# Fitting a minibinder to a Halobacillus acetyltransferase

A lysine sits where a loop runs into a strand on this putative acetyltransferase from Halobacillus. It offers a binder three kinds of chemistry: a charged tip, a hydrocarbon stem and a backbone that can hydrogen-bond.

Target sequence: MVWSIERLQNEDLSHVVRMVKTSILNISPRFYTQEQLIAWAEGVKNHPHFHERFLNAYALVAKDTSNNIIGFASLVGPHIDFLYVASERQGEGVATQMLYLLEEQAMKEGVKVLTTEASAVARPFFQKREYAIKKEQVKWIRGISIKNVQMFKKVHK

Starting binder, 66 residues: MTREEAFRFMDENPDLYEELLKEVREFWPDYDENDEDFRRQAYLSFIHFMRRRALGPDYEEYSLQI

Structure prediction before any mutation:
């Protein structure tokens, strides 16, 4: 295998934040303006609240054979909080495998309905995996509006 | 968070609990409040609410979109 998935460790946090910010900034301008991407990426910080948020969640990292972080995902209760793949490693099935693991963990915990908030970029990925749109919404980050969608999936054991 | 802490918070914050239940009910229209699956879903959803509440405005500033 070219990459592997493991539980997030404290030493991964700064590298995860860097990978996520870079992935946001590389999003195609057809989806969001540069001003929107900068505001979104600036909201991602290597901050103690982010450390606590991730270390107290079911959080996963994907690493390549050189131990570089190429993916990050997290689950808090029934909510898929994060799901990101490094821009240069997209299309290899990393996000699919991480989502599968988050869904398995949620079902083990007794979740019957999974939820997430998906960007315009991620929306087709989730729709392909049986997530339905609940409603469109506007998030305000650092005074900039960013549209996304609330999505959900009913899971049965 | 413990199950008891979750229930105590729900008792102390009925408006927030009702908002949470409205969202869970949208996905579970035939719910029975005594159904263990419904109660487990509500409890697990509450964990996410508690993290949002603990961070307040800072949570939204640090919120990341997939």
């Amino acid at each position: 295998m070219v990459w592997s998935i493991e539980r997030l460790q404290n030493e991964d946090l700064s590298h995860v934040v860097r990978m996520v910010k870079t992935s946001i900034l590389n999003i195609s301008p057809r989806f969001y303006t540069q001003e929107q991407l900068i505001a979104w990426a600036e909201g991602v910080k290597n901050h103690p609240h982010f450390h606590e948020r991730f270390l107290n969640a079911y959080a996963l990292v994907a690493k390549d054979t050189s131990n570089n972080i190429i993916g990050f995902a997290s689950l808090v209760g029934p909510h898929i909080d994060f799901l990101y793949v490094a821009s240069e490693r997209q299309g290899e099935g990393v996000a699919t495998q991480m989502l599968y693991l988050l869904e398995e963990q949620a079902m083990k915990e007794g979740v019957k309905v999974l939820t997430t908030e998906a960007s315009a970029v991620a929306r087709p990925f989730f729709q392909k995996r049986e997530y339905a749109i609940k409603k469109e919404q506007v998030k305000w980050i650092r005074g900039i509006s960013i549209k996304n969608v609330q999505m959900f999936k009913k899971v049965h054991k | 968070m413990t199950r008891e802490e979750a229930f105590r918070f729900m008792d102390e914050n009925p408006d927030l609990y009702e908002e949470l239940l409205k969202e869970v009910r949208e996905f579970w229209p035939d719910y029975d409040e005594n159904d263990e699956d419904f109660r487990r879903q509500a409890y697990l959803s509450f964990i996410h609410f508690m993290r949002r509440r603990a961070l307040g405005p800072d949570y939204e500033e640090y919120s990341l979109q997939i």

Every verdict on binding here rests on a computed assessment of predicted structures, with nothing measured. Each step changes the parent sequence, meaning the best design so far, and is compared with it.

## The target's Lys112 loop and its surroundings

Step 1 combines Q41W and Q65W. Binder Gln41, in helix 3, hydrogen-bonds to the backbone of target Lys112 and Val113, while Gln65, in the binder's tail, grazes target Trp40, Tyr84 and Glu117. The pair leaves a weaker predicted binder. It cannot be placed reliably on the target, possibly because a bulky indole cannot reproduce Gln41's hydrogen bonds, though either change could be responsible.

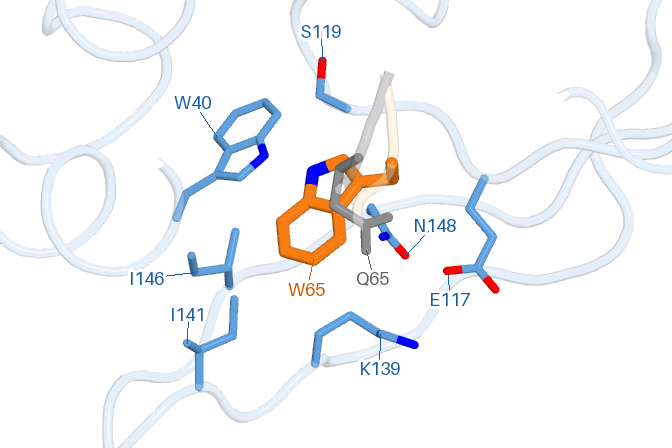
Q65W near target Trp40, Glu117 and Ser119, with the old side chain gray, the new one orange and target residues blue. Throughout, dashed lines are the polar contacts of just the one model drawn; the text follows the consensus of the predictions, so the two can differ.

Step 2 makes E26Y and Y59D. Binder Glu26, in helix 2, forms a salt bridge with target Lys134, and binder Tyr59, in a loop, lies against target Arg53. The result is likely a poorer binder than the parent sequence. No dependable arrangement emerges; losing either the charge pair or the aromatic contact could explain it.

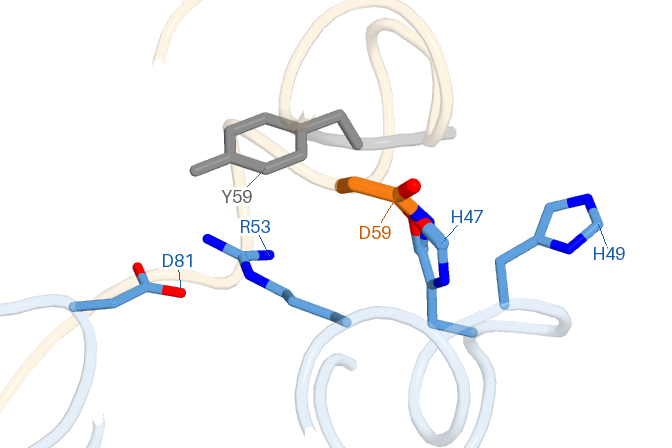
Y59D with target His47, His49, Arg53 and Asp81.

Step 3 pairs E23A with Q41M. Binder Glu23, in helix 2, has no lasting target contact, whereas Gln41 bonds to the target backbone. With these changes, the complex is predicted to form less readily. Its geometry is uncertain, but methionine has roughly glutamine's length without its amide, so lost hydrogen bonds are a plausible cause.

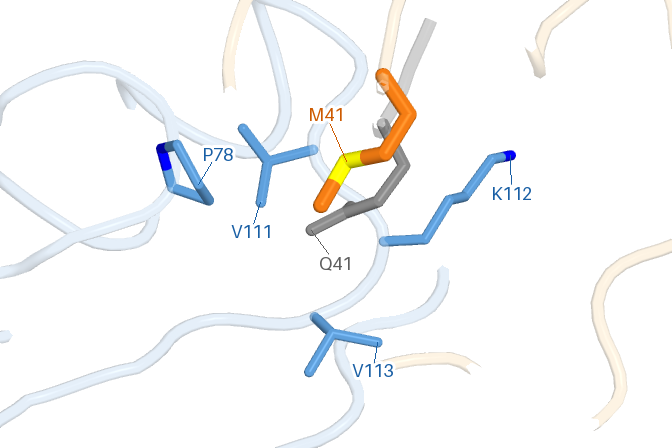
Q41M with target Pro78, Val111, Lys112 and Val113.

Step 4 tries Q41V and R51T in helix 3, replacing the same glutamine and an arginine that touches target Val76. Together they leave the binder weaker in the prediction, with no clear placement. Valine cannot hydrogen-bond through its side chain, and both new residues branch at the beta carbon, which may unsettle the helix.

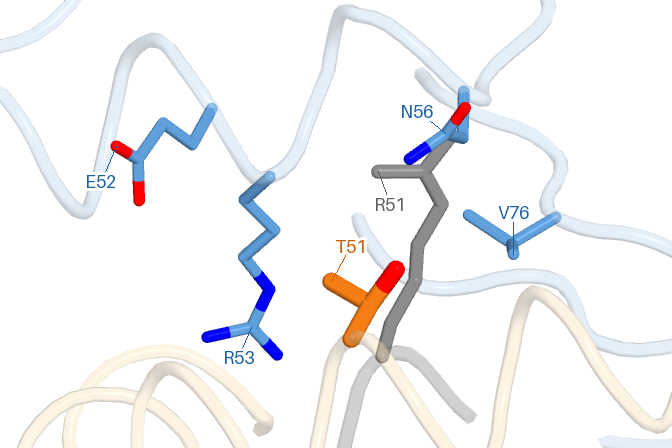
R51T with target Glu52, Arg53, Asn56 and Val76.

Step 5 is L44E. Binder Leu44, in helix 3, nestles against target Glu109, Gly110 and Val111. This variant is expected to bind more poorly than the parent sequence. Its contacts are unresolved, but a carboxylate here would probably be costly to bury and be repelled by target Glu109.

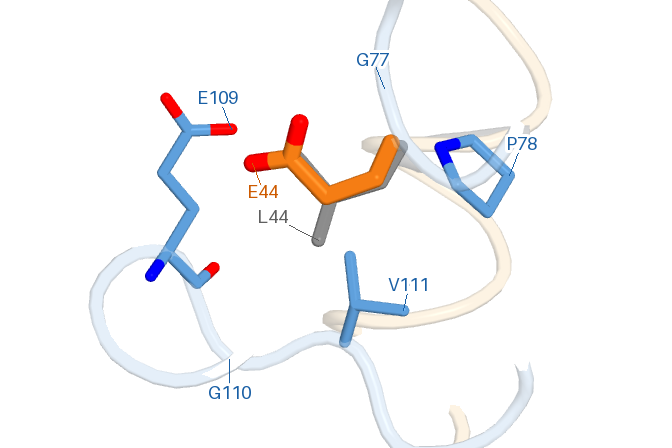
L44E with target Gly77, Glu109, Gly110 and Val111.

Step 6, D37E, lengthens a helix 3 residue that rests against target Lys112. Upon this change, the modelled complex forms less readily, and the binder finds no reliable position. Because the charge is unchanged, side-chain length or local backbone preference may matter here.

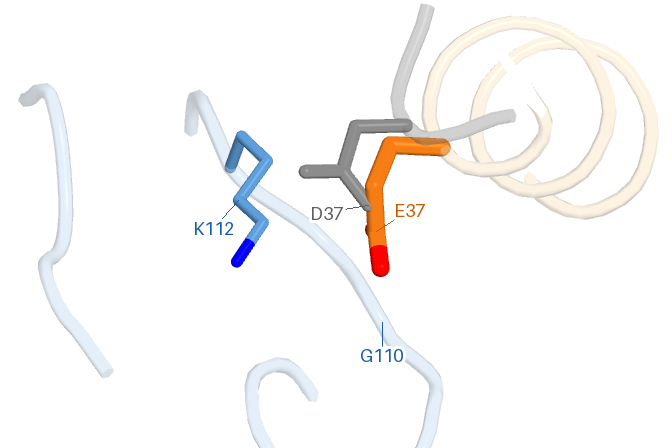
D37E with target Gly110 and Lys112.

Step 7 joins D37Y to L55H. Binder Asp37 touches target Lys112, and Leu55, farther along helix 3, touches target His49. The changes leave a binder with weaker computed binding. There is no trustworthy pose to show whether the large ring at 37 or the more polar one at 55 is responsible.

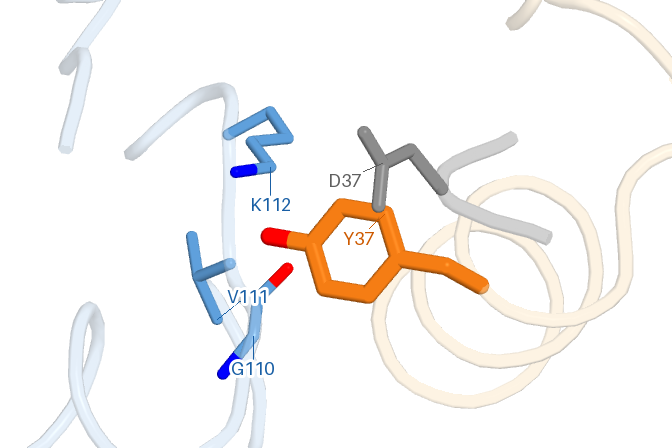
D37Y, overlaid on the parent's pose, with target Gly110, Val111 and Lys112.

## Helix 3 and the binder's tail

Step 8 makes R51F, replacing the binder arginine beside target Val76. Predicted binding is on par with the parent sequence, which stays in place. Binder Phe51 contacts target Arg53, Asn56 and Val76, and binder His48 also reaches Val76. The positive charge seems dispensable, and the added contacts bring no clear gain.

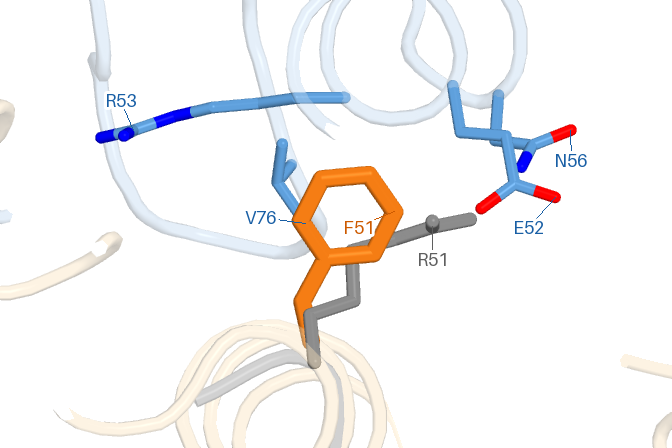
R51F with target Glu52, Arg53, Asn56 and Val76.

Step 9 combines Q41L and L44F, at the binder positions that meet the target from Glu109 to Val113. The complex is expected to form less readily, and its arrangement is uncertain. Leucine lacks the amide and phenylalanine may crowd the loop, but their effects cannot be separated.

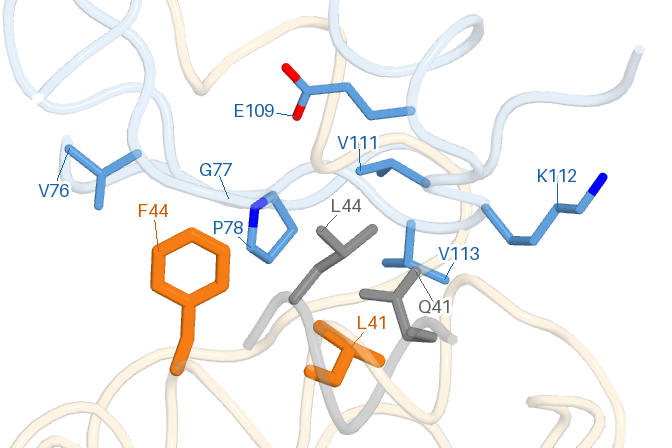
L44F and Q41L, overlaid on the parent's pose, with target Glu109, Val111, Lys112 and Val113.

Step 10 introduces E23R and L64F. Binder Glu23 has no steady partner, and Leu64, in the tail, only brushes target Trp40, Asp81, Phe82 and Tyr84. The pair leaves a weaker predicted binder with no settled placement. The sparse original contacts do not explain the loss.

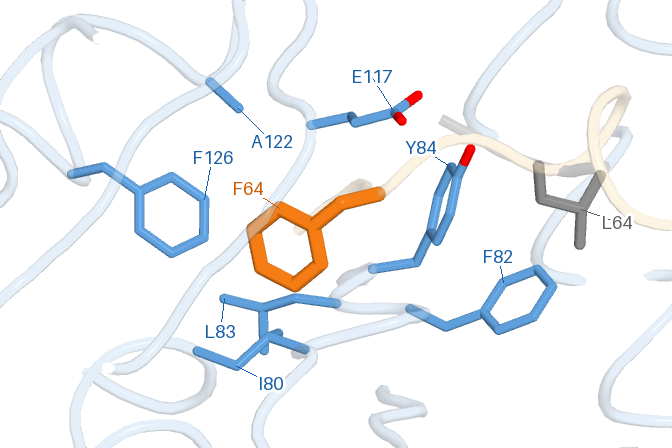
L64F, overlaid on the parent's pose, with target Phe82, Leu83 and Tyr84.

## Helix 1 and the binder's ends

Step 11 is F9I, at a helix 1 position with no consistent target contact. Upon this change, the complex is predicted to form more readily, and F9I enters the parent sequence. Binder Ile9 makes no steady contact either, so the benefit may be indirect, perhaps through the packing of the binder's own helices.

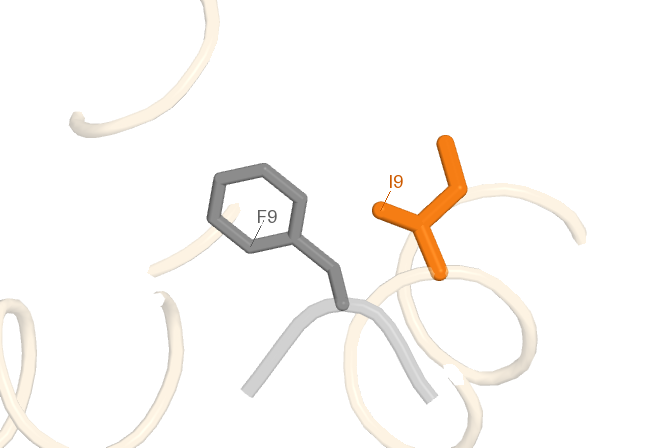
F9I, with no target residue close enough to be drawn.

Step 12 makes T2L in the binder's opening loop, where threonine has no regular partner on the target. It leaves the binder weaker by prediction. Leucine gains no steady contact, so the interface offers no explanation. Threonine often caps the start of a helix, a role leucine's side chain cannot fill.

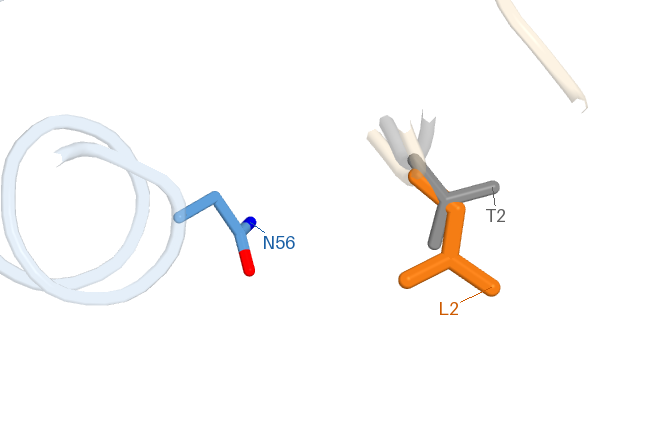
T2L with target Asn56.

Step 13, E61Q, neutralizes a binder loop residue touching target Gly43 and Ile141. The variant is expected to bind about as well as the parent sequence and is not kept. Gln61 retains only the Ile141 contact. Elsewhere, binder Arg51 moves its hydrogen bond from the backbone of target Arg53 to that of Asn56, among other gains and losses that may cancel.

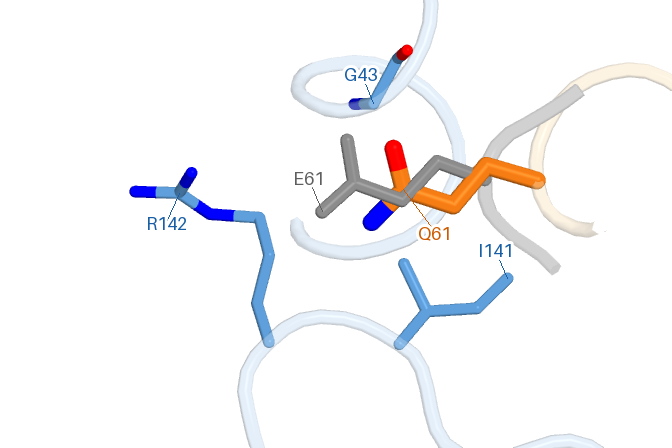
E61Q with target Gly43, Ile141 and Arg142.

## Around target Lys112, Arg53 and Lys134

Step 14 is D37Q, swapping the binder aspartate beside target Lys112 for a longer, neutral amide. The modelled complex forms less readily. Gln37 still touches that lysine, while binder Gln65 loses a backbone hydrogen bond to target Ser119 and meets target Ala122. Together with D37E, this suggests that a short acidic side chain suits position 37.

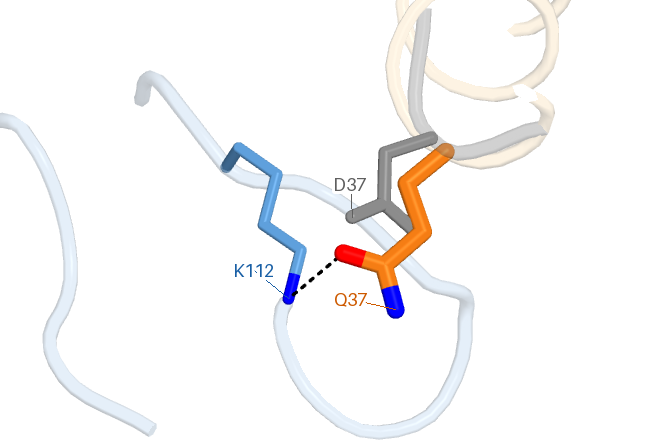
D37Q with target Lys112.

Step 15 combines W28M and R40Q. Binder Trp28, in the loop after helix 2, leans on target Lys112 and Val113, and binder Arg40, in helix 3, meets target Gly110. The pair leaves a far stronger predicted binder, and both changes are carried forward.

Binder Met28 keeps the Lys112 contact, while Gln40 stays against Gly110 and adds a hydrogen bond to the backbone of target Glu109. Binder Glu23, Phe27 and Leu44 gain contacts with target Lys134, Lys154 and Gly77, respectively, although binder Arg51 and Gln65 lose hydrogen bonds. Smaller side chains may let the binder settle more snugly, but neither change is tested alone.

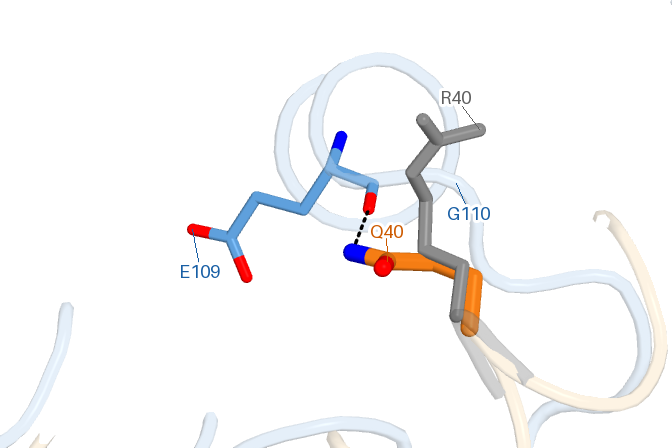
R40Q with target Glu109 and Gly110.

Step 16 makes F38D and R51A in helix 3. Binder Phe38 has no stable target contact; binder Arg51 touches target Val76 and Asn56, hydrogen-bonding to the latter's backbone. The prediction favors this variant over the parent sequence, so both changes stay.

Binder Asp38 forms a salt bridge with target Lys112, and Ala51 only skims target Val76. Binder Asp37 gives up its Lys112 contact, and binder Glu23 loses its salt bridge. The new charge pair is a plausible source of the gain, though alanine's preference for helices could contribute too.

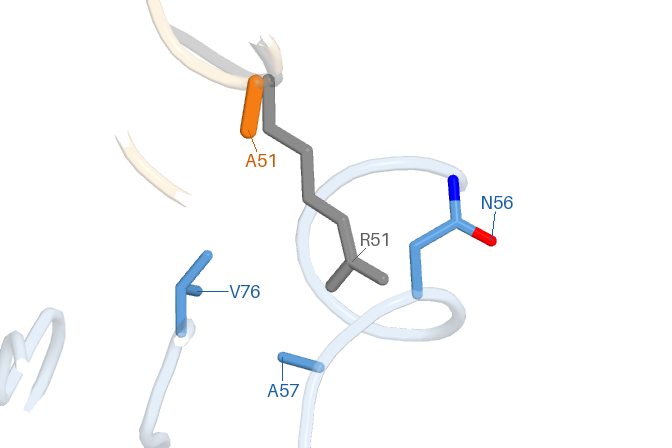
R51A with target Asn56, Ala57 and Val76.

Step 17, L55F, enlarges the binder leucine lying against target His49 and Arg53. The complex is predicted to form about as readily, so leucine remains. Phe55 additionally reaches target Glu52, while binder Glu60 gains a salt bridge with target Lys139 but approaches the like-charged target Glu117. These effects may offset one another.

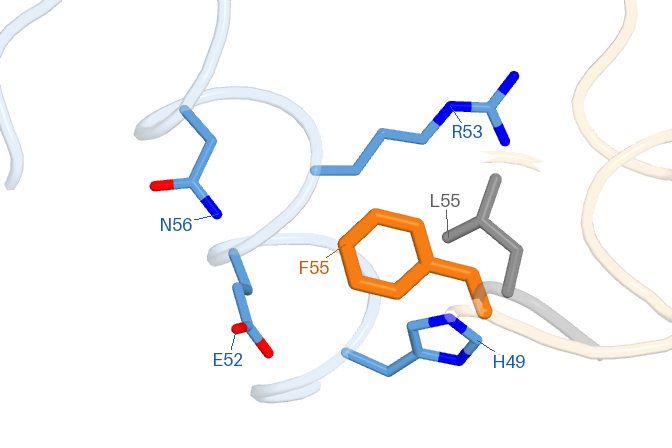
L55F with target His49, Glu52, Arg53 and Asn56.

Step 18 pairs D37I with L64K. Binder Asp37 now forms a salt bridge with target Lys157, and binder Leu64 lightly touches target Tyr84 and Ser119. The changes leave a far weaker predicted binder. Ile37 meets target Lys112 and Lys64 meets target Asp81 and Phe82, but binder Phe27 and Leu44 lose target Val113 and Gly77, respectively. Removing an acid near the target's lysines probably hurts, though the tail change may share the blame.

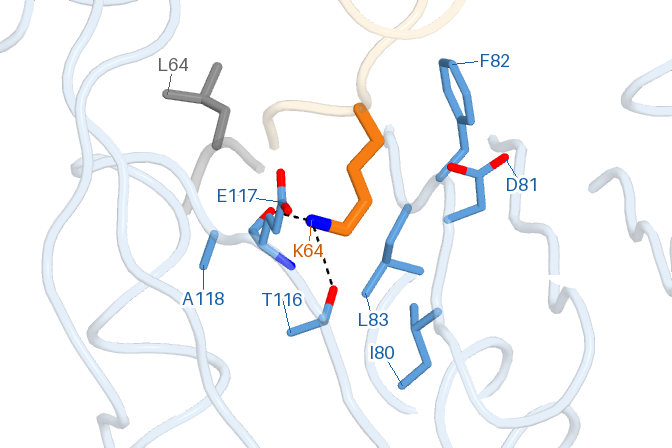
L64K, with the old binder overlaid on the new pose, near target Asp81, Phe82 and Glu117.

Step 19 makes F27D and L44N. Binder Phe27, in helix 2, covers target Val113, Thr115, Lys134 and Phe152, while binder Leu44 sits against target Gly77 and Glu109 through Val111. Upon these changes, the modelled complex forms less readily. Asp27 forms a salt bridge with target Lys134, and Asn44 touches target Val111 and hydrogen-bonds to the backbone of target Glu109. The new polar bonds apparently do not repay the lost nonpolar packing.

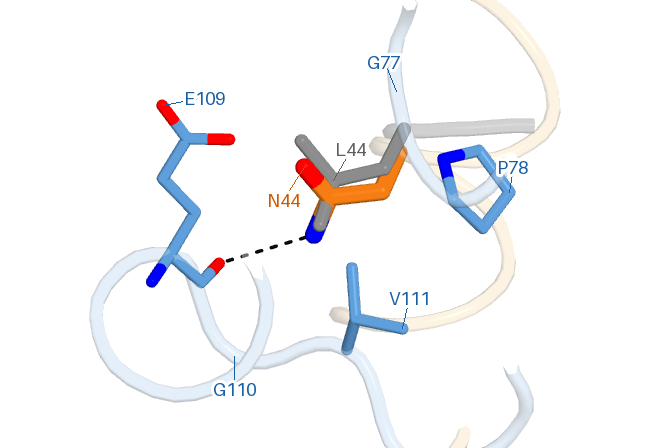
L44N with target Gly77, Glu109, Gly110 and Val111.

## The interface as a whole

The best design comes from step 16 and carries F9I, W28M, F38D, R40Q and R51A. Its predicted binding is far better than that of the start, and its interface is modelled with confidence.

Final sequence: MTREEAFRIMDENPDLYEELLKEVREFMPDYDENDEDDRQQAYLSFIHFMARRALGPDYEEYSLQI

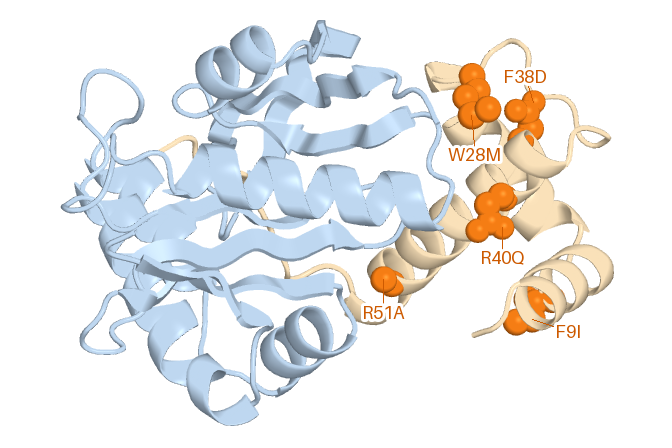
The final complex, with the target pale blue, the binder pale orange and side chains that differ from the start as orange spheres.

The predictions favor a binder that grips the target from Glu109 to Val113 with both nonpolar packing and backbone hydrogen bonds. An aromatic ring at binder position 27 covers the strand surface, leucine at 44 fits against the loops, and methionine at 28 touches target Val113. Glutamines at 40 and 41 bond to the target backbone, while aspartates at 37 and 38 pair with target Lys157 and Lys112. Several of these preferences rest on paired changes, so their individual weights are uncertain.

Farther along, binder His48, Leu55 and Tyr59 extend the interface toward target His79, His49 and Arg53. Binder positions 51, 55 and 61 tolerate some variation, and away from the interface the predictions prefer isoleucine to phenylalanine at 9 and threonine to leucine at 2. They argue against hydrophobic replacements at 41, longer or bulkier residues at 37, and trading the nonpolar packing at 27 and 44 for polar groups.